Designing a minibinder against 5-oxoprolinase

The target was the ATP-hydrolyzing 5-oxoprolinase from Gammaproteobacteria.

Target sequence: MKAINSIDLNADLGEFRNEGEFSNEVELLQLISSCNIACGGHVGDKLSVSRIIEHAKKLNVAIGIHPSYPDKLGFGRRPMVISDNKLIKSLHQQISDFMEVASQHSVAVGHIKMHGQLYNDASKSKKLCEMILKVIKECDLTLKIVGQFNSVLEEVCNEHNQPFIAEAFIDRRYNSDLSLVQRSKINAMIDSVNEQVLQAKQIVINRSIIVDDHPIAIRAETLCVHGDHPGALASLRLIRSAIEAEGIEIKYYA

Starting binder sequence: MAYDRDFYGPEGQARRSAGEAAELEEQYERLDEAYDRLISSPRFEEADFAELLRLAREFRALLDPDEQAFFDQFKREALRRIAVRFEARARR

The predicted pose of the binder on its target:
């Protein structure tokens, strides 16, 4: 069971397209405790990885890998038919390139979180999870896998004694089976900062989410946050303050 | 992460044979490579953009109507990323 005195806040970074977006990501690093750095599948390259690692290191933000299906046009968000061999090779390359850059900066890499469609597919497919674990085991035994609570990925990780970190979302509504409401539905997103604060507290303090006025148990060691829209940094500061006011420390799960 | 959940149930792609799906993904790879070539250039190259649009049109023609609507969403998002990439501040 997670400690009620702390929670990690994570964000996906390394996705900047210009210097303004890069500056925004640097500001976001000041508000989170871990980051997931895009590493060439959907966006990014060794240079973009190096730039984010440099700032994360200075700000003591924990560093993790954010690989995806090899799909830049679709930003890793499209269902994809890809052979096992092609996917394995792509993931090996993304992880290997990332670890080379991390070594050059003398930083530890503690976790991996899949991006987009790969994240969603790993929540449902045991075969895919077995493949992902095989690739990851060739990397670093201290690497933790971040995934959705109550997913097939969590189940497979437990079967293999692979450290798993359960993630929850404060800006999405849930169905009673703990899946996320489809993004295409009108009510899929929680846009209100006040409502996001309430969901964050519900998850961290009460270990549950509210669906149709009914609490449903959920475990999370990390909450995913976003900083890529106007006002997002200000909203995140409010969310942080609200969590800390409850006596909960924002810190990495290591 | 505010990643796209519209992908949870694209109804058209599950209907293809393995061979047809592989051929379609090969065409997508050509399109993706054209996108990457355009976005990776230090400046906006009209010839690369024209090729990208041609390949997008050819790929779209291989899709069922539901898949086309889905692809059009990706295309709009990709066009926005191209625009942001080549804004005056980011251009070289």
């Amino acid at each position: 069971m997670k400690a009620i005195n702390s929670i990690d806040l994570n964000a996906d970074l390394g996705e900047f397209r210009n210097e303004g977006e890069f500056s925004n990501e640097v500001e976001l690093l000041q508000l989170i405790s871990s980051c997931n750095i895009a590493c060439g599948g959907h966006v990014g390259d060794k240079l973009s990885v190096s730039r984010i690692i440099e700032h994360a290191k200075k700000l003591n933000v924990a560093i993790g890998i954010h690989p995806s299906y090899p799909d830049k046009l679709g930003f890793g968000r499209r269902p994809m038919v890809i052979s096992d061999n092609k996917l394995i090779k792509s993931l090996h390359q993304q992880i290997s390139d990332f670890m080379e850059v991390a070594s050059q900066h003398s930083v530890a890499v503690g976790h991996i979180k899949m991006h987009g469609q790969l994240y969603n597919d790993a929540s449902k497919s045991k075969k895919l999870c077995e493949m992902i674990l095989k690739v990851i085991k060739e990397c670093d035994l201290t690497l933790k896998i971040v995934g959705q609570f109550n997913s097939v990925l969590e189940e497979v990780c437990n079967e293999h004694n692979q450290p798993f970190i359960a993630e929850a979302f404060i800006d999405r509504r849930y169905n009673s089976d703990l899946s996320l409401v489809q993004r295409s539905k009108i009510n899929a997103m929680i846009d209100s900062v006040n409502e996001q604060v309430l969901q964050a507290k519900q998850i961290v303090i009460n270990r549950s989410i509210i669906v149709d006025d009914h609490p449903i148990a959920i475990r999370a060691e990390t909450l995913c946050v976003h900083g890529d829209h106007p006002g997002a940094l200000a909203s995140l500061r409010l969310i942080r303050s609200a969590i800390e006011a409850e006596g909960i420390e924002i810190k990495y799960y290591a | 992460m505010a990643y796209d959940r519209d992908f949870y149930g694209p109804e058209g792609q599950a209907r293809r044979s393995a061979g047809e799906a592989a051929e379609l993904e090969e065409q997508y790879e050509r399109l993706d490579e054209a996108y990457d070539r355009l976005i990776s250039s230090p400046r906006f190259e009209e010839a690369d953009f024209a090729e990208l649009l041609r390949l997008a049109r050819e790929f779209r023609a291989l899709l069922d109507p539901d898949e086309q609507a889905f692809f059009d969403q990706f295309k709009r998002e990709a066009l926005r990323r191209i625009a942001v990439r080549f804004e005056a501040r980011a251009r070289r």

All structures and outcomes described here were computed, and none was measured in an experiment.

The first variant was V84->E, in the binder's fourth helix, where valine lay against target R17. The calculation disfavored it. The glutamate formed a salt bridge with R17 but also sat near target E21. The binder shifted, and its R81 left target F75. Repulsion from E21 and the rearrangement may have outweighed the new charge pair.

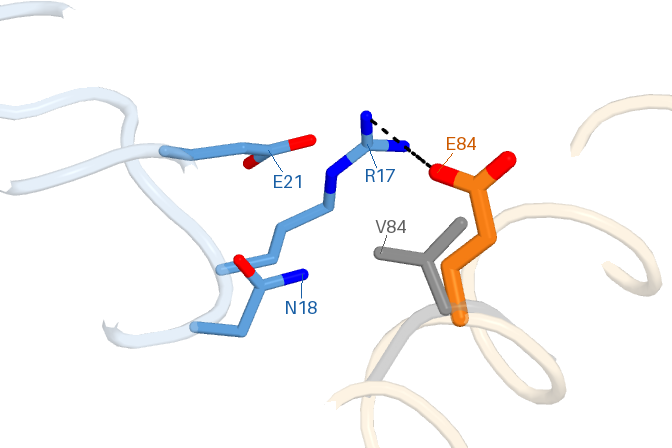
V84->E beside target R17, N18 and E21, with the old side chain gray, the new one orange and target residues blue. Each close-up shows one of several predicted models, with close polar atoms joined by dashes; only those that persist from model to model count as bonds in the text.

Y3->D replaced a tyrosine in the binder's N-terminal loop that rested on target R77. This change was favored by the calculation and entered the working design. The binder settled into a different pose, with D3 against target Q182. A small polar residue may suit that neighborhood, though the gain could also have come from the repositioning.

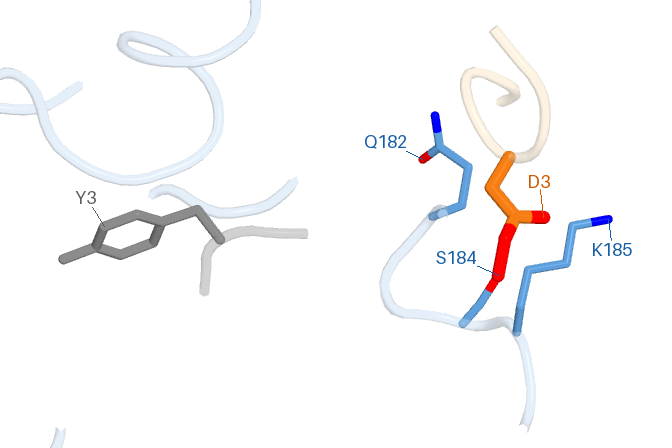
Y3->D with target Q182, S184 and K185, the old binder laid onto the new pose.

In D6->S + A78->I, the loop aspartate had contacted target P79, while the alanine in helix 4 had only grazed target L73. The pair was disfavored. I78 packed against L73, but S6 found no lasting partner and binder R81 lost target F75. Those losses may have exceeded the benefit of the added packing, although neither change was tested alone.

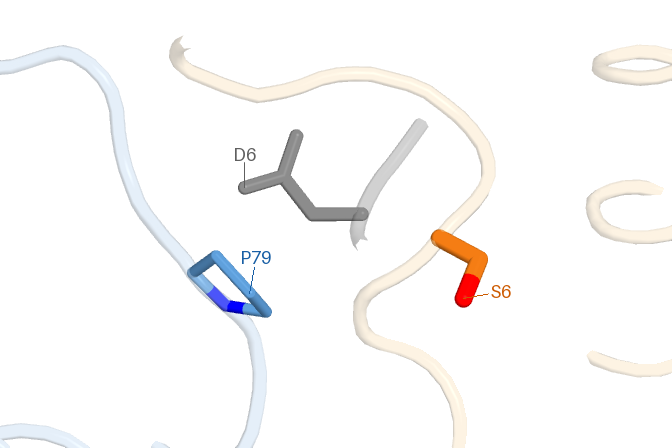
D6->S beside target P79.

Y35->S + A78->L altered a helix 2 tyrosine lying across target K72 and L73, together with the alanine at the edge of L73. The calculation strongly disfavored this variant and could not place it reliably on the target. Losing the ring's broad surface was one plausible cause, and crowding by leucine another.

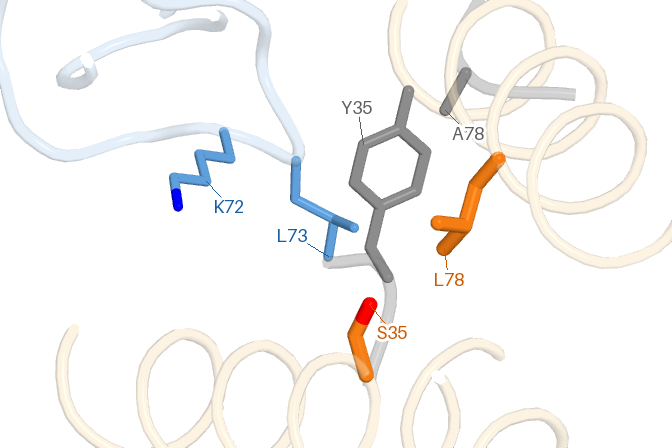
Y35->S + A78->L with target K72 and L73.

Next came Y28->F + A78->S. Y28, in helix 2, had packed against target D71, L73 and R78 and hydrogen-bonded to D71, R78 and the G74 backbone; A78 had just reached L73. The pair was heavily disfavored. In a shifted pose, F28 touched D71, R78 and M80 without any hydrogen bonds, while S78 bonded to the L73 backbone. The missing tyrosine hydroxyl was a likely cause, but every variant that replaced A78 was also disfavored, so the blame could not be assigned.

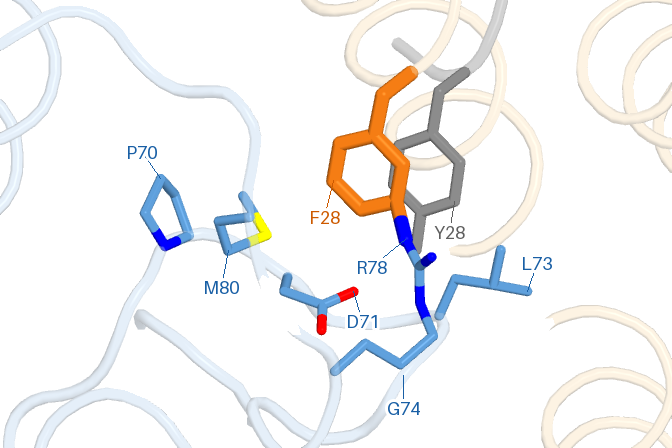
Y28->F among target P70, D71, L73, G74, R78 and M80.

L31->A shortened a helix 2 side chain that packed against target L73. The calculation favored it, and it was carried forward. Alanine scarcely reached L73; elsewhere, binder E25 gained target M80 and binder D6 lost target P79. These contacts did not clearly explain the gain, though less bulk may have let the helix seat more comfortably.

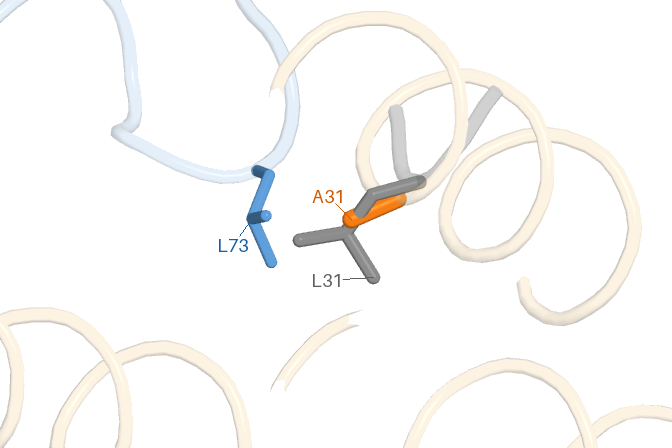
L31->A beside target L73.

E25->F + D32->I replaced two acidic residues of helix 2. E25 had formed a salt bridge with target R78, touched M80 and V81, and hydrogen-bonded to the V81 backbone. D32 had lain against target D71 and L73 and bonded to the backbone of K72 and L73. This variant was strongly disfavored, and no dependable pose emerged. Hydrophobic side chains cannot supply such polar bonds, which probably mattered at one or both sites.

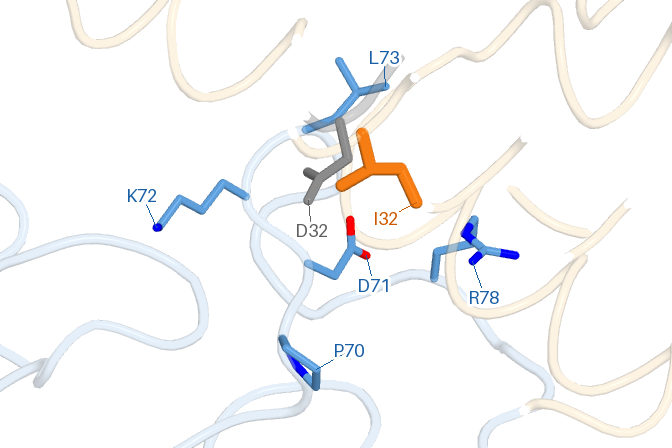
D32->I with target P70, D71, K72, L73 and R78, the variant laid onto the earlier design's pose.

G9->S + D36->V combined a loop glycine that had no regular target contact with a helix 2 aspartate salt-bridged to target K72. The calculation again came out strongly against the pair and left its placement uncertain. Valine removed the charge and is a poor helix former, but serine might also have restricted a loop that needed glycine's flexibility.

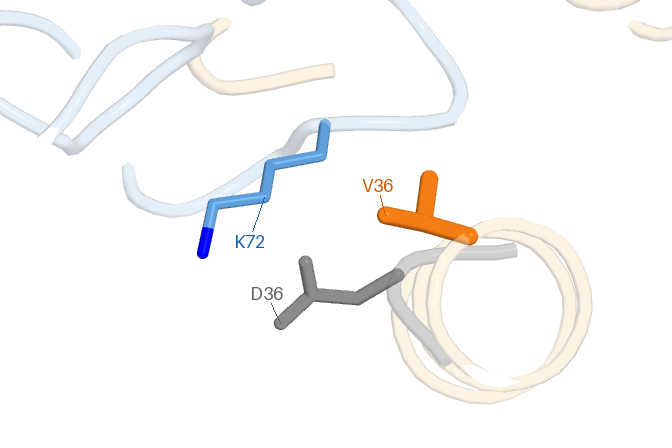
D36->V with target K72, the variant laid onto the earlier design's pose.

Y35->F + I39->Y changed the ring over target K72 and L73 and a helix 2 isoleucine with no consistent target partner. The variant was neither favored nor disfavored, and the working design was kept. F35 preserved both contacts, while Y39 brushed target F16, R17 and V43. Together with the serine variant, this suggested that the ring mattered more than the hydroxyl at position 35.

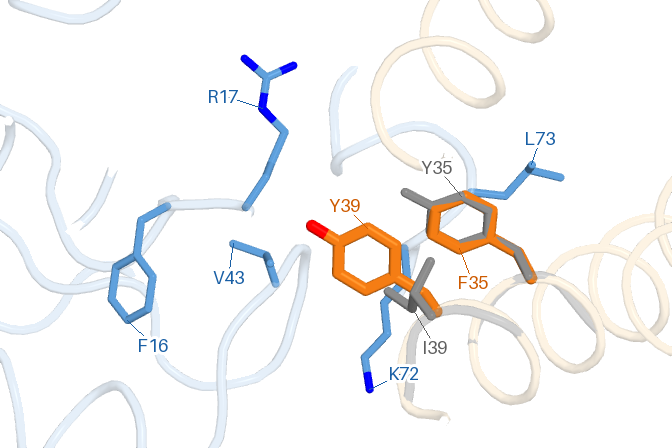
Y35->F + I39->Y with target F16, R17, V43, K72 and L73.

E25->N removed the charge that paired with target R78, shortening a side chain that also met M80 and V81. The calculation was essentially indifferent, so E25 stayed. Asparagine only skimmed V81, but binder D6 and P10 picked up target P79 and V81, respectively. The salt bridge thus appeared dispensable, perhaps because the loop compensated.

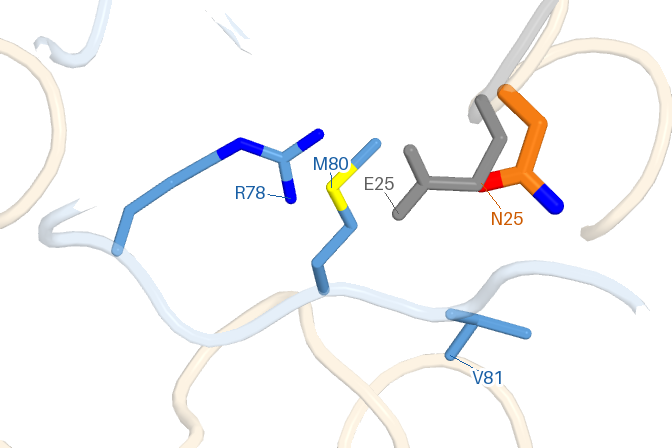
E25->N near target R78, M80 and V81.

E29->D shortened the helix 2 residue salt-bridged to target K86. It made no appreciable difference and was not adopted. Aspartate kept the bridge, probably because the flexible lysine could reach an acid of either length.

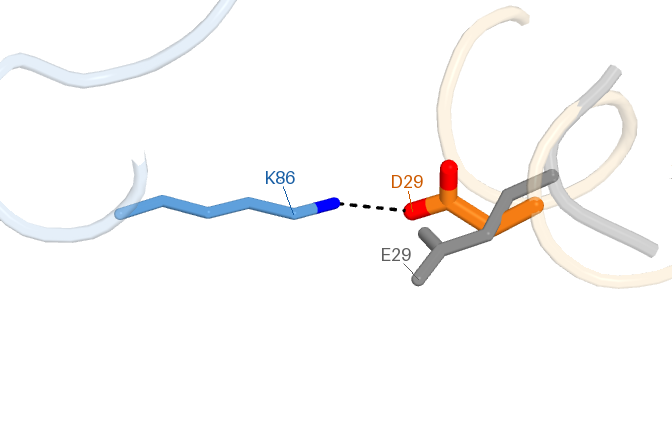
E29->D beside target K86.

F7->Y added a hydroxyl to a loop residue that lightly touched target P79. The calculation strongly disfavored it. Y7 held no stable contact, the pose moved, and binder E25 lost target M80. So slight an original contact hardly explained the size of the effect; the hydroxyl may have disturbed the loop's arrangement.

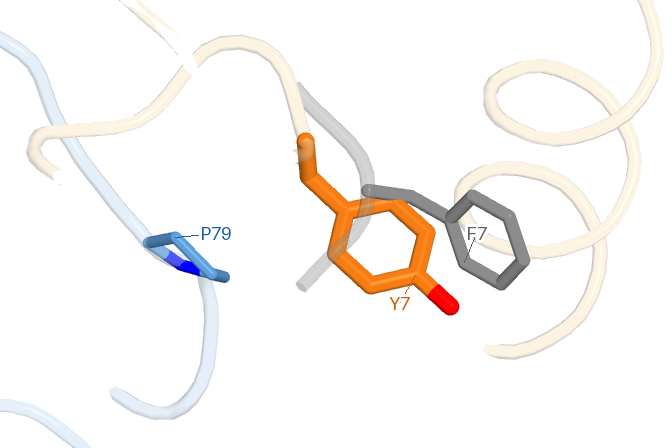
F7->Y near target P79.

E25->L put a hydrophobic residue in place of the glutamate engaging target R78, M80 and V81. It was disfavored. Leucine made only glancing contact with V81, and the binder shifted. Since asparagine had been tolerated and phenylalanine had belonged to a strongly disfavored pair, this site seemed to prefer polarity without requiring charge.

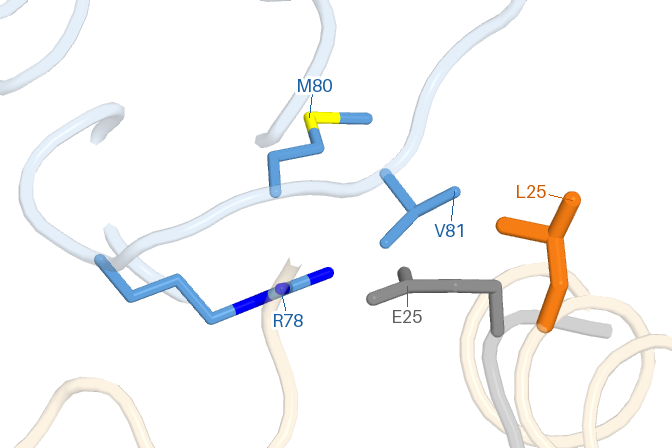
E25->L near target R78, M80 and V81.

D32->E lengthened the aspartate that sat close to target D71 and bonded to the backbone of K72 and L73. Although chemically conservative, the change was strongly disfavored by the calculation. Glutamate remained near the like-charged D71 and kept the K72 hydrogen bond, but lost the one to L73. Aspartate's short reach probably fitted both backbone groups at once, which neither glutamate nor isoleucine could reproduce.

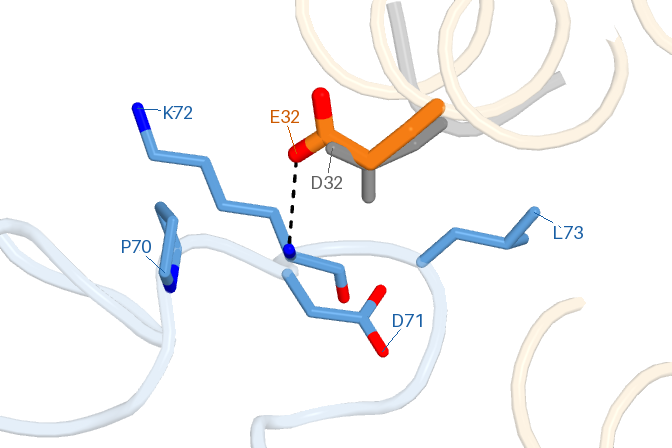
D32->E among target P70, D71, K72 and L73.

A21->L + F74->I changed a helix 2 alanine with no persistent target contact and a helix 4 phenylalanine resting on target R77 and R78. The calculation favored the pair, which joined the working design. L21 lightly touched target V81, and I74 packed against L73 and R78. Binder Y8 also gained V81, and D32 gained packing against K72. Better hydrophobic fit around L73 or V81 may have been responsible, but the two changes were not separated.

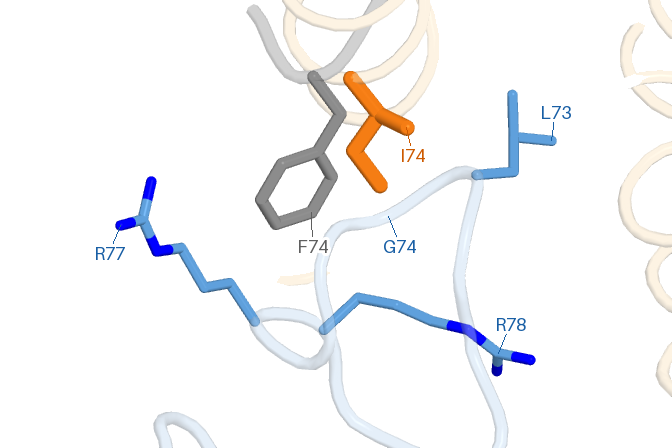
F74->I among target L73, G74, R77 and R78.

The best design overall carried Y3->D + A21->L + L31->A + F74->I. The calculation strongly favored it over the starting binder and predicted its interface with confidence.

Final binder sequence: MADDRDFYGPEGQARRSAGELAELEEQYERADEAYDRLISSPRFEEADFAELLRLAREFRALLDPDEQAFFDQIKREALRRIAVRFEARARR

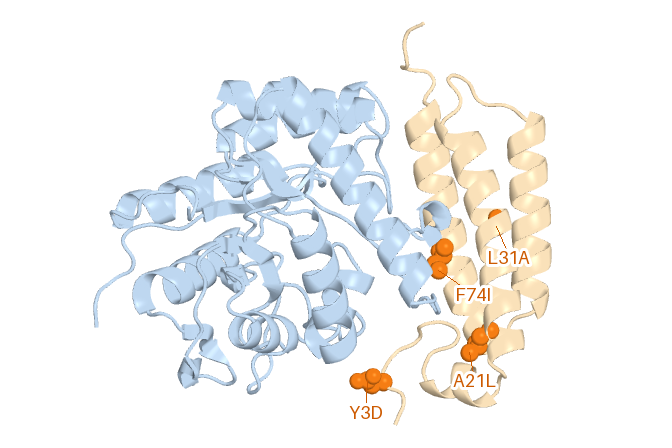
The whole final complex, with the target pale blue, the binder pale orange and side chains that differ from the start as orange spheres.

For this target, the predictions favored a binder whose second helix gripped the stretch from D71 to R78. The clearest requirement was aspartate at binder position 32, bonded to the target's K72 and L73 backbone. Evidence from paired changes also supported a hydrogen-bonding tyrosine at 28, an aromatic ring at 35 and an acid at 36 facing target K72. Position 29 accepted either acid opposite target K86, and position 25 accepted polar glutamate or asparagine.

Around this core, the predictions favored a small residue at binder position 31, aspartate at 3, phenylalanine at 7, and leucine at 21 together with isoleucine at 74. They argued against a longer acid at 32, hydrophobic residues at 25, tyrosine at 7, glutamate at 84 near target E21 and, less certainly, anything larger than alanine at 78.